# Fitting a helical minibinder to the strands of an ATP-binding protein

The surface covered by this minibinder is a stretch of beta strands and neighbouring loops on an ATP-binding protein. Leucine, tyrosine, valine and proline side chains form a largely nonpolar patch there, bordered by acidic and basic residues.

Target sequence: MNEQAISPPDDSPGSCPPTEALHSAEVFDGEPGCISQARALADHFLGRLVSEWMAVLGPHTRNDLMLAVSELVTNAERYSHGPYLLELEGTAERISITVYDSSSALPVFYAPDPSRLGGHGMEIVVALCDRVTAERVPVGKRIRAEFTLSS

Starting binder, 75 residues long: NNNRRFRMKPENEEEEEELFEVVYEVSEEAYPRAGGITENKFIKAQLKLAVELERSDEELTYDELLDILLDLINQ

Structure prediction before any mutation:
């Protein structure tokens, strides 16, 4: 099953939760302006979450999401001089932000080493989110931050 | 003939190592077949593959993984 990025033709409008989540993903080159583009993706994602999933956002949710996205993307740009991928997933009850990156040319294996992820803006992400994890994946690593939606 | 299937959500470290190894081998085969692809464009396809694997509950063969990566390269 392949649910990449926001796909306009989703033909299951009345059978949504709890078996599905809104999913959006985009690859970025790390060029100037990518953080602004990543924030725009997150803003569009929130709009869809409200309109299609009936999510109720708290007064700080948008700003918290934008700040977490900015910090995670900045972290990826510092560790990788190449592309990274921002993934957003959510329901009316929660949002997950994931950034995948690669620190080297292809193909790449990493030994498990969560401490390699540094600690710059990560303290901010930890303070904003319910859970932050870092895991090795094929061809790189991912950092995932999750928080619960509240009204 | 490669009929061996690999679990996309490995249940232990041994399966995880096997998955990482097969994705490495698939990537090694795909890169020269992509004819003149830039390193950045190939990395983008690999990142998209990683997302697809994390979302899959399937068991896939070497050839199926290769086909997926080649398709992502051509997007």
């Amino acid at each position: 099953m392949n649910e990449q990025a926001i796909s306009p033709p989703d033909d299951s409008p009345g059978s949504c939760p709890p078996t599905e989540a809104l999913h959006s993903a985009e690859v970025f080159d790390g060029e100037p302006g990518c953080i602004s583009q990543a924030r725009a993706l997150a803003d569009h994602f929130l709009g869809r979450l409200v309109s299609e999933w009936m999510a109720v956002l708290g007064p700080h949710t948008r700003n918290d999401l934008m700040l977490a996205v900015s910090e995670l993307v900045t972290n990826a740009e510092r560790y990788s001089h190449g592309p990274y991928l921002l993934e957003l997933e959510g329901t009316a009850e929660r949002i997950s932000i994931t950034v995948y990156d690669s620190s080297s040319a292809l193909p790449v294996f990493y030994a498990p080493d969560p401490s390699r992820l540094g600690g710059h803006g990560m303290e901010i992400v930890v303070a904003l989110c319910d859970r932050v994890t870092a895991e090795r994946v094929p061809v790189g690593k991912r950092i995932r931050a999750e928080f619960t939606l509240s009204s | 003939n490669n009929n061996r299937r690999f679990r996309m959500k490995p249940e232990n470290e041994e399966e995880e190592e096997e998955l990482f190894e097969v994705v490495y081998e698939v990537s090694e085969e795909a890169y020269p077949r992509a004819g003149g692809i830039t390193e950045n464009k190939f990395i983008k396809a690999q990142l998209k593959l990683a997302v697809e694997l994390e979302r899959s509950d399937e068991e896939l063969t070497y050839d199926e993984l290769l086909d997926i990566l080649l398709d992502l390269i051509n997007q």

All structures here were predicted by computer, and each outcome was judged from the modelled interface rather than measured.

In the starting design, the binder's second helix lay across the strands, while its first helix rested against the target around Pro138. Each round altered the current lead, meaning the best design up to that point, and was compared with it.

## Along the second helix and away from the contact face

Round 1 tested Arg55Thr, toward the end of the second helix, and the modelled interface deteriorated. The arginine had lain against the target's His23, hydrogen-bonded to it and formed a salt bridge with Glu89. Threonine, short and uncharged, kept no steady contact, and the binder shifted on the target. The position probably needed more reach.

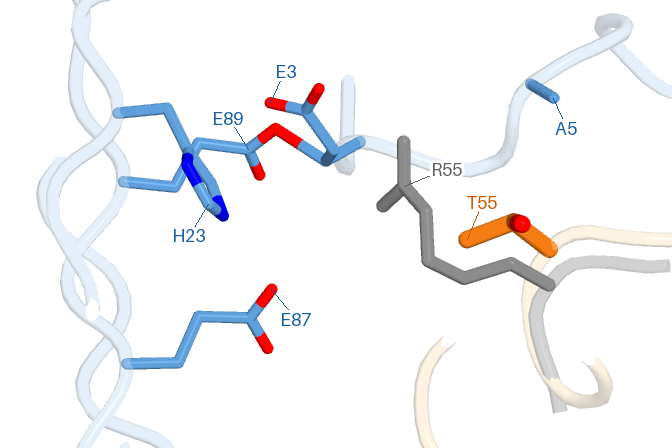
Arg55Thr, with the old side chain in gray, the new one in orange, and target residues including His23, Glu87 and Glu89 in blue. These views use one predicted model apiece and draw its polar contacts as dashes; the text goes by what most predictions agree on, which may be fewer bonds.

In round 2, Leu47Arg brought a large predicted loss. From the middle of the second helix, the leucine had nestled among the target's Pro83, Tyr84, Leu85, Tyr100 and Asp101. With arginine there, the binder could not be placed with confidence. Burying a long, charged side chain in mostly nonpolar surroundings was the likely difficulty.

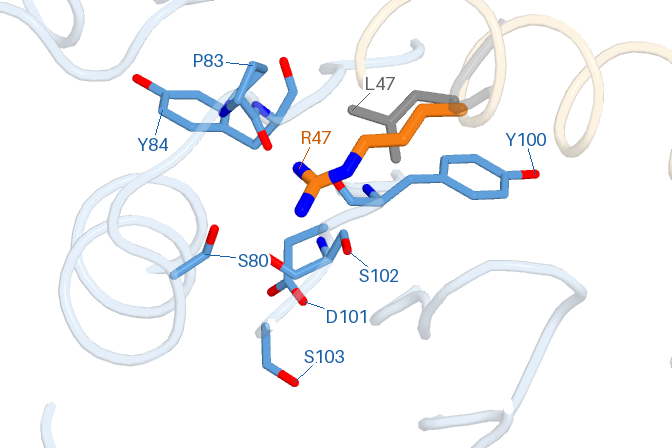
Leu47Arg laid onto the earlier design's pose, with target residues including Pro83, Tyr84, Tyr100 and Asp101.

Round 3 made Leu72Thr in the third helix, and the result was a predicted loss. Neither residue touched the target steadily, so the contacts offered no explanation. Threonine is less suited to helices than leucine and may have unsettled the binder's own fold.

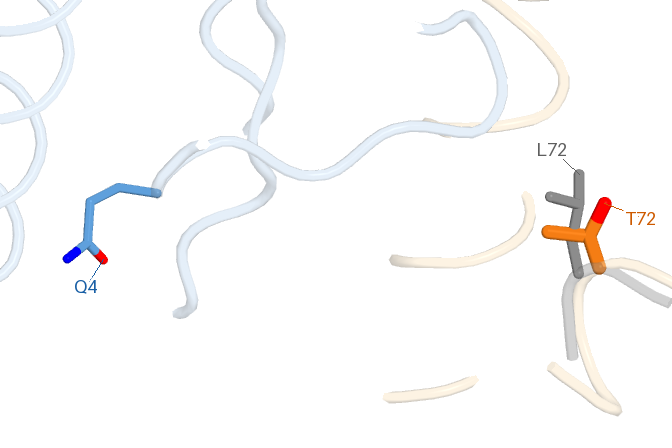
Leu72Thr, shown with the target's Gln4.

With Arg55Asn in round 4, the modelled interface deteriorated. The links to the target's His23 and Glu89 disappeared, and binder Leu47 lost touch with target Leu85. Asparagine can form hydrogen bonds, but polarity alone apparently could not replace arginine's length and charge. The starting design remained the current lead.

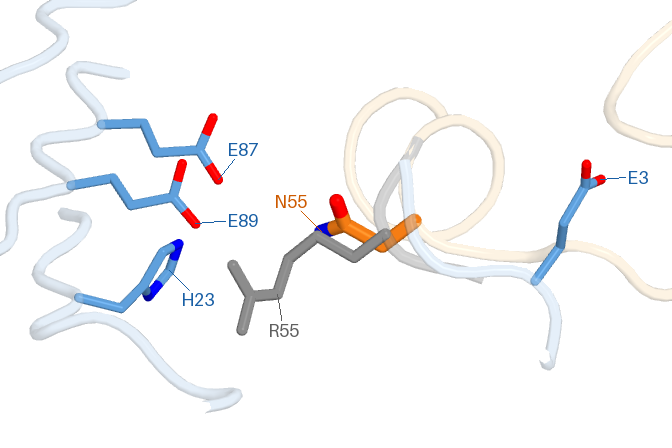
Arg55Asn, with the target's Glu3, His23, Glu87 and Glu89.

## Beside the target's Val27 and Arg142

Round 5 combined Lys48Arg and Leu49Phe in the second helix, and the modelled interface improved. Arginine rested on the target's Val27 just as lysine had, while position 49 had no steady target contact before or after. The contacts did not explain the gain, and neither change could be credited alone. Both were carried forward in the current lead.

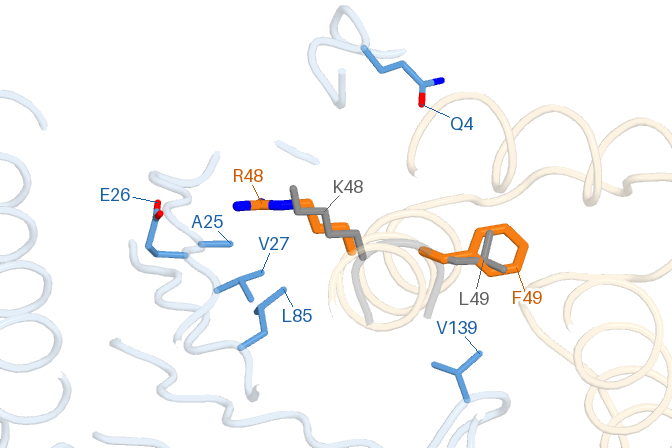
Lys48Arg and Leu49Phe, with target residues including Glu26, Val27, Leu85 and Val139.

Glu54Gln, in round 6, gave a predicted loss. In the current lead, this second-helix glutamate formed salt bridges with the target's Arg142 and Arg144. Glutamine, similar in size but neutral, made only a hydrogen bond to Arg142, suggesting that the negative charge mattered.

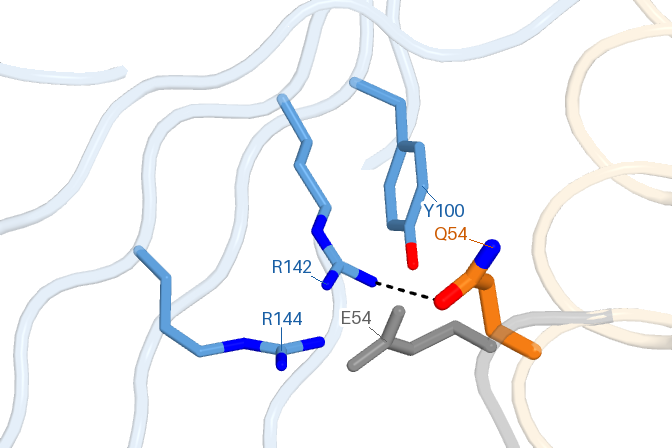
Glu54Gln, with the target's Tyr100, Arg142 and Arg144.

## Outside the binder's footprint

Round 7 introduced Glu39Phe early in the second helix, and the modelled interface deteriorated sharply. Neither side chain had a steady partner on the target, yet the binder moved. Trading a charge for a bulky aromatic ring may have disturbed the helix's placement, though no direct contact accounted for it.

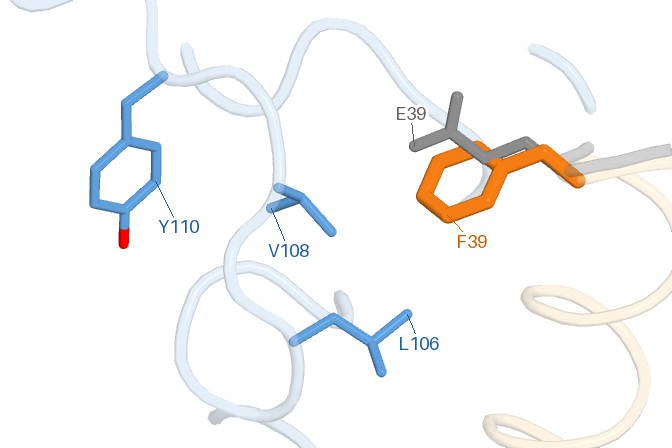
Glu39Phe, with the target's Leu106, Val108 and Tyr110.

In round 8, Asn12Thr in a binder loop produced a predicted gain. The position had no steady target contact in either form. Elsewhere, binder Glu54 came close to target Glu87, a meeting of like charges that would hardly explain an improvement. The effect may have been indirect, through the loop's shape. Thr12 joined Arg48 and Phe49 in the current lead.

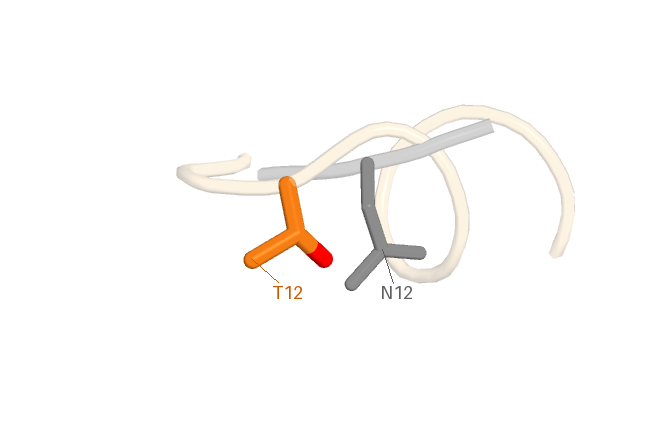
Asn12Thr, with no target residue near enough to be drawn.

## Across Val27, Pro83 and Leu85 of the target

Round 9 tried Arg48Met, and the predicted loss was large. Methionine still lay against the target's Val27, so that contact alone did not account for the result. Arginine's charged tip may have suited this area, where the target carries the acidic Glu26, although no salt bridge was seen between them.

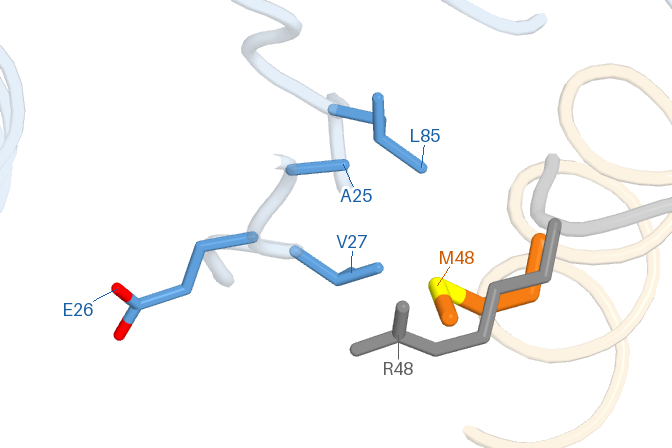
Arg48Met, with the target's Ala25, Glu26, Val27 and Leu85.

Leu47Val followed in round 10, and the modelled interface deteriorated severely. In the current lead, leucine touched the target's Val139 as well as its original partners around Pro83 and Tyr100. The valine variant had no reliable placement. Valine is also nonpolar, but it is shorter and branches closer to the backbone, so it probably could not fill the same space.

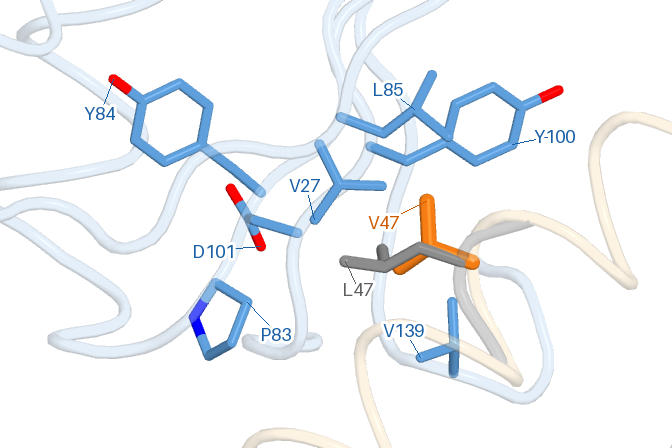
Leu47Val laid onto the earlier design's pose, with target residues including Pro83, Leu85, Tyr100 and Val139.

Round 11, Asn40Met in the second helix, ended in a predicted loss. Both side chains leaned on the target's Pro83, but binder Leu47 lost its contact with target Val139. The longer methionine found no new partner and may have nudged the neighbouring packing out of place.

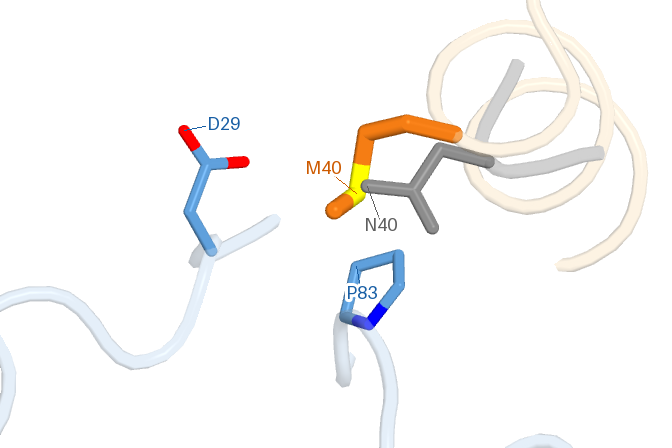
Asn40Met, with the target's Asp29 and Pro83.

When round 12 made Val51Ser, the modelled interface deteriorated. The valine, a helical turn beyond Leu47, had sat on the target's Leu85 and Tyr100. Serine kept those contacts and added a hydrogen bond to target Glu87. That bond apparently did not compensate for putting a smaller, polar side chain on a nonpolar surface.

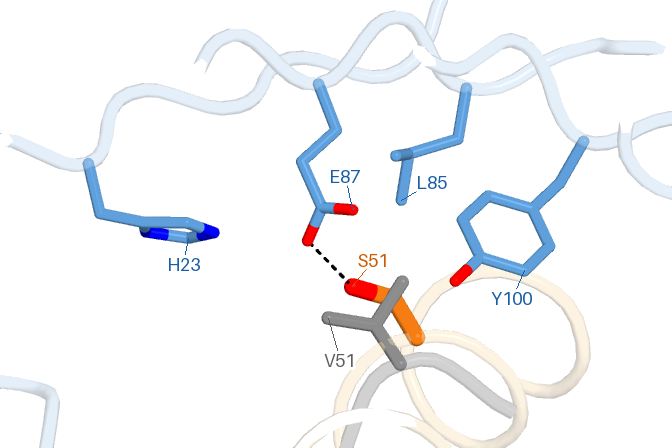
Val51Ser, with the target's His23, Leu85, Glu87 and Tyr100.

## Around the target's Pro138 and Tyr100

Round 13 made Tyr24Phe in the first helix, at a predicted loss. Tyrosine had only grazed the target's Pro138, and phenylalanine, which lacks the hydroxyl group, made no steady contact. Binder Leu47 also parted from target Val139. The hydroxyl may have helped seat the binder beside this loop, though so faint a contact was thin evidence.

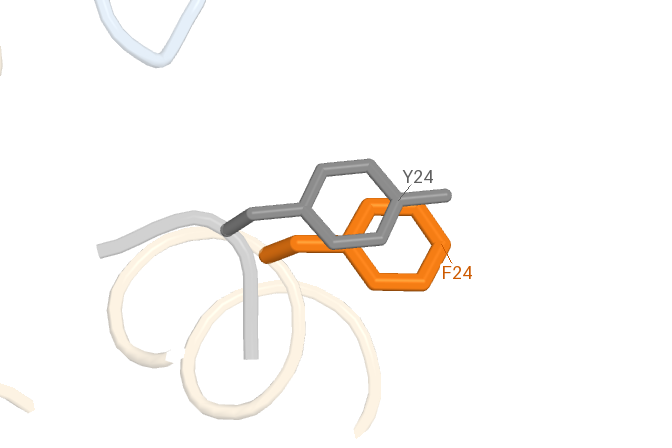
Tyr24Phe, with no target residue close enough to appear.

In round 14, Val51Asn caused a large predicted loss. Like serine, asparagine touched the target's Leu85 and Tyr100 and hydrogen-bonded to Glu87. Its binder neighbours gained contacts, including a salt bridge from Arg55 to target Glu87, but Leu47 came away from target Leu85 and Val139. Both substitutions at position 51 suggested that nonpolar packing was worth more here than added polar bonds.

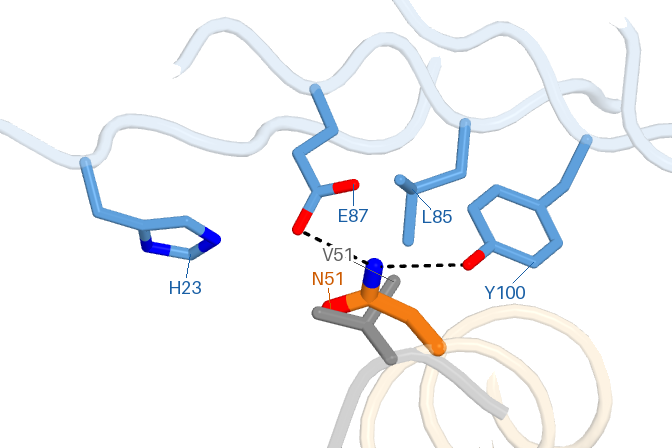
Val51Asn, alongside the target's His23, Leu85, Glu87 and Tyr100.

Round 15 tested Leu47Trp, and the modelled interface deteriorated greatly. Leucine's fit among the target's Pro83, Leu85 and Tyr100 gave way to an uncertain binding position. Tryptophan's rings were probably too bulky. Together with the arginine and valine variants, this pointed to a site selective for shape as well as nonpolar character.

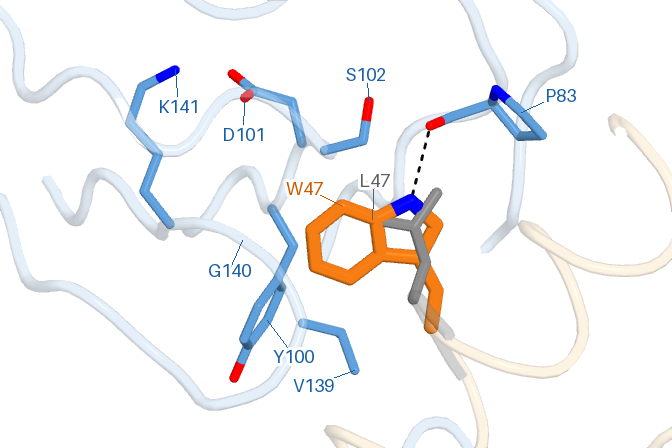
Leu47Trp, with target residues including Pro83, Tyr100, Asp101 and Val139.

## The charged rim

Arg55Ile, in round 16, led to a large predicted loss. Isoleucine kept none of arginine's contacts with the target's His23 and Glu89. The binder shifted, bringing its Leu19 against target Pro138 but separating its Leu47 from Val139 and breaking the salt bridge from its Glu54 to Arg144. As with threonine and asparagine, a shorter, neutral side chain seemed unable to hold this end of the helix.

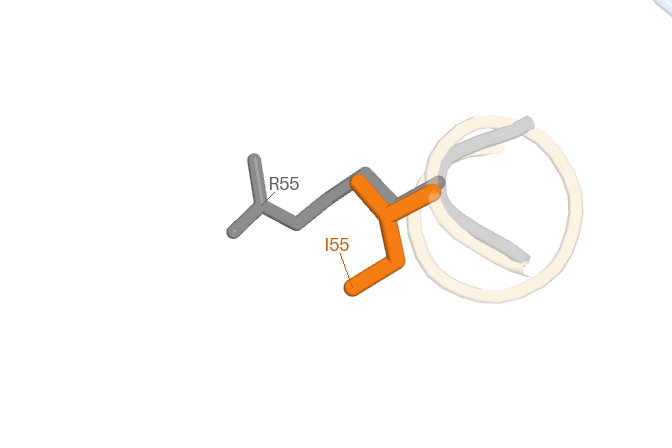
Arg55Ile, with the old binder laid onto the new pose and no target residue near enough to be drawn.

Round 17 brought Arg48Ser, and the modelled interface deteriorated steeply. Where arginine had rested on the target's Val27, serine merely brushed Val27 and Leu85, and binder Leu47 lost contact with target Val139. Since the longer methionine had also fared badly, position 48 appeared to need more than length, plausibly a positive charge too.

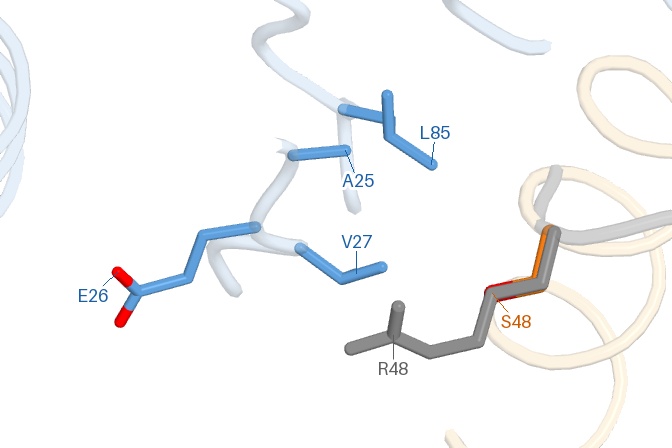
Arg48Ser, alongside the target's Ala25, Glu26, Val27 and Leu85.

In round 18, Glu54Asp improved the modelled interface. By this stage the glutamate formed a salt bridge only with the target's Arg144, whereas aspartate paired with Arg142 as well. The shorter side chain probably placed the same charge more favorably between them. It remained close to target Glu87, and binder Arg55 lost its salt bridge to Glu89, but the net predicted gain made this variant the current lead.

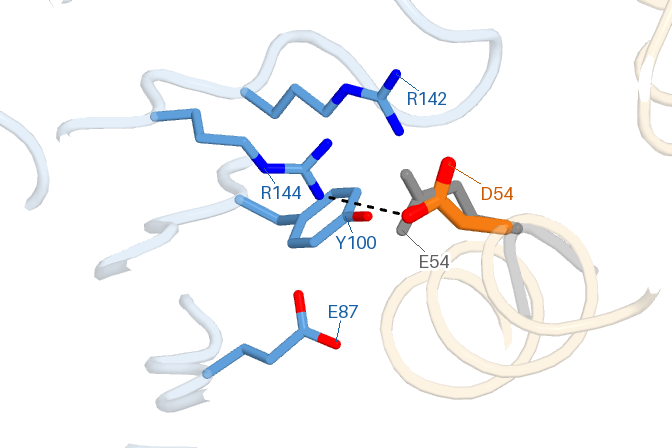
Glu54Asp, with the target's Glu87, Tyr100, Arg142 and Arg144.

## The whole interface

The best design overall carried Asn12Thr, Lys48Arg, Leu49Phe and Glu54Asp. It showed a large predicted gain over the start, and its interface was modelled with confidence.

Final binder sequence: NNNRRFRMKPETEEEEEELFEVVYEVSEEAYPRAGGITENKFIKAQLRFAVELDRSDEELTYDELLDILLDLINQ

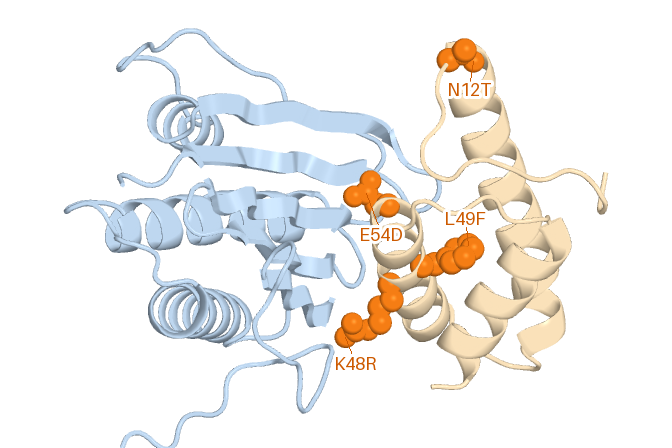
The final complex, with the target in pale blue, the binder in pale orange and the side chains that differ from the start as orange spheres.

Against this target, the predictions favored a helix with a closely fitted nonpolar centre. Binder position 47 needed leucine against the target's Pro83, Leu85 and Tyr100, since smaller, larger and charged replacements all brought large predicted losses. Position 51 did better with valine than with polar residues, even when they added a hydrogen bond. The binder's Phe20 and Val23 covered target Pro138, and its Lys44 paired with Asp29, although these positions were never varied.

Around that centre, the predictions favored charged side chains of the appropriate length: arginine at 48 over the target's Val27, aspartate at 54 facing Arg142 and Arg144, and arginine at 55 reaching His23. They argued against neutral replacements at those positions, and for keeping the binder's Tyr24 and Asn40 at the margins. They also called for care outside the footprint, where replacing the binder's Glu39 or Leu72 harmed the modelled interface even though neither touched the target steadily.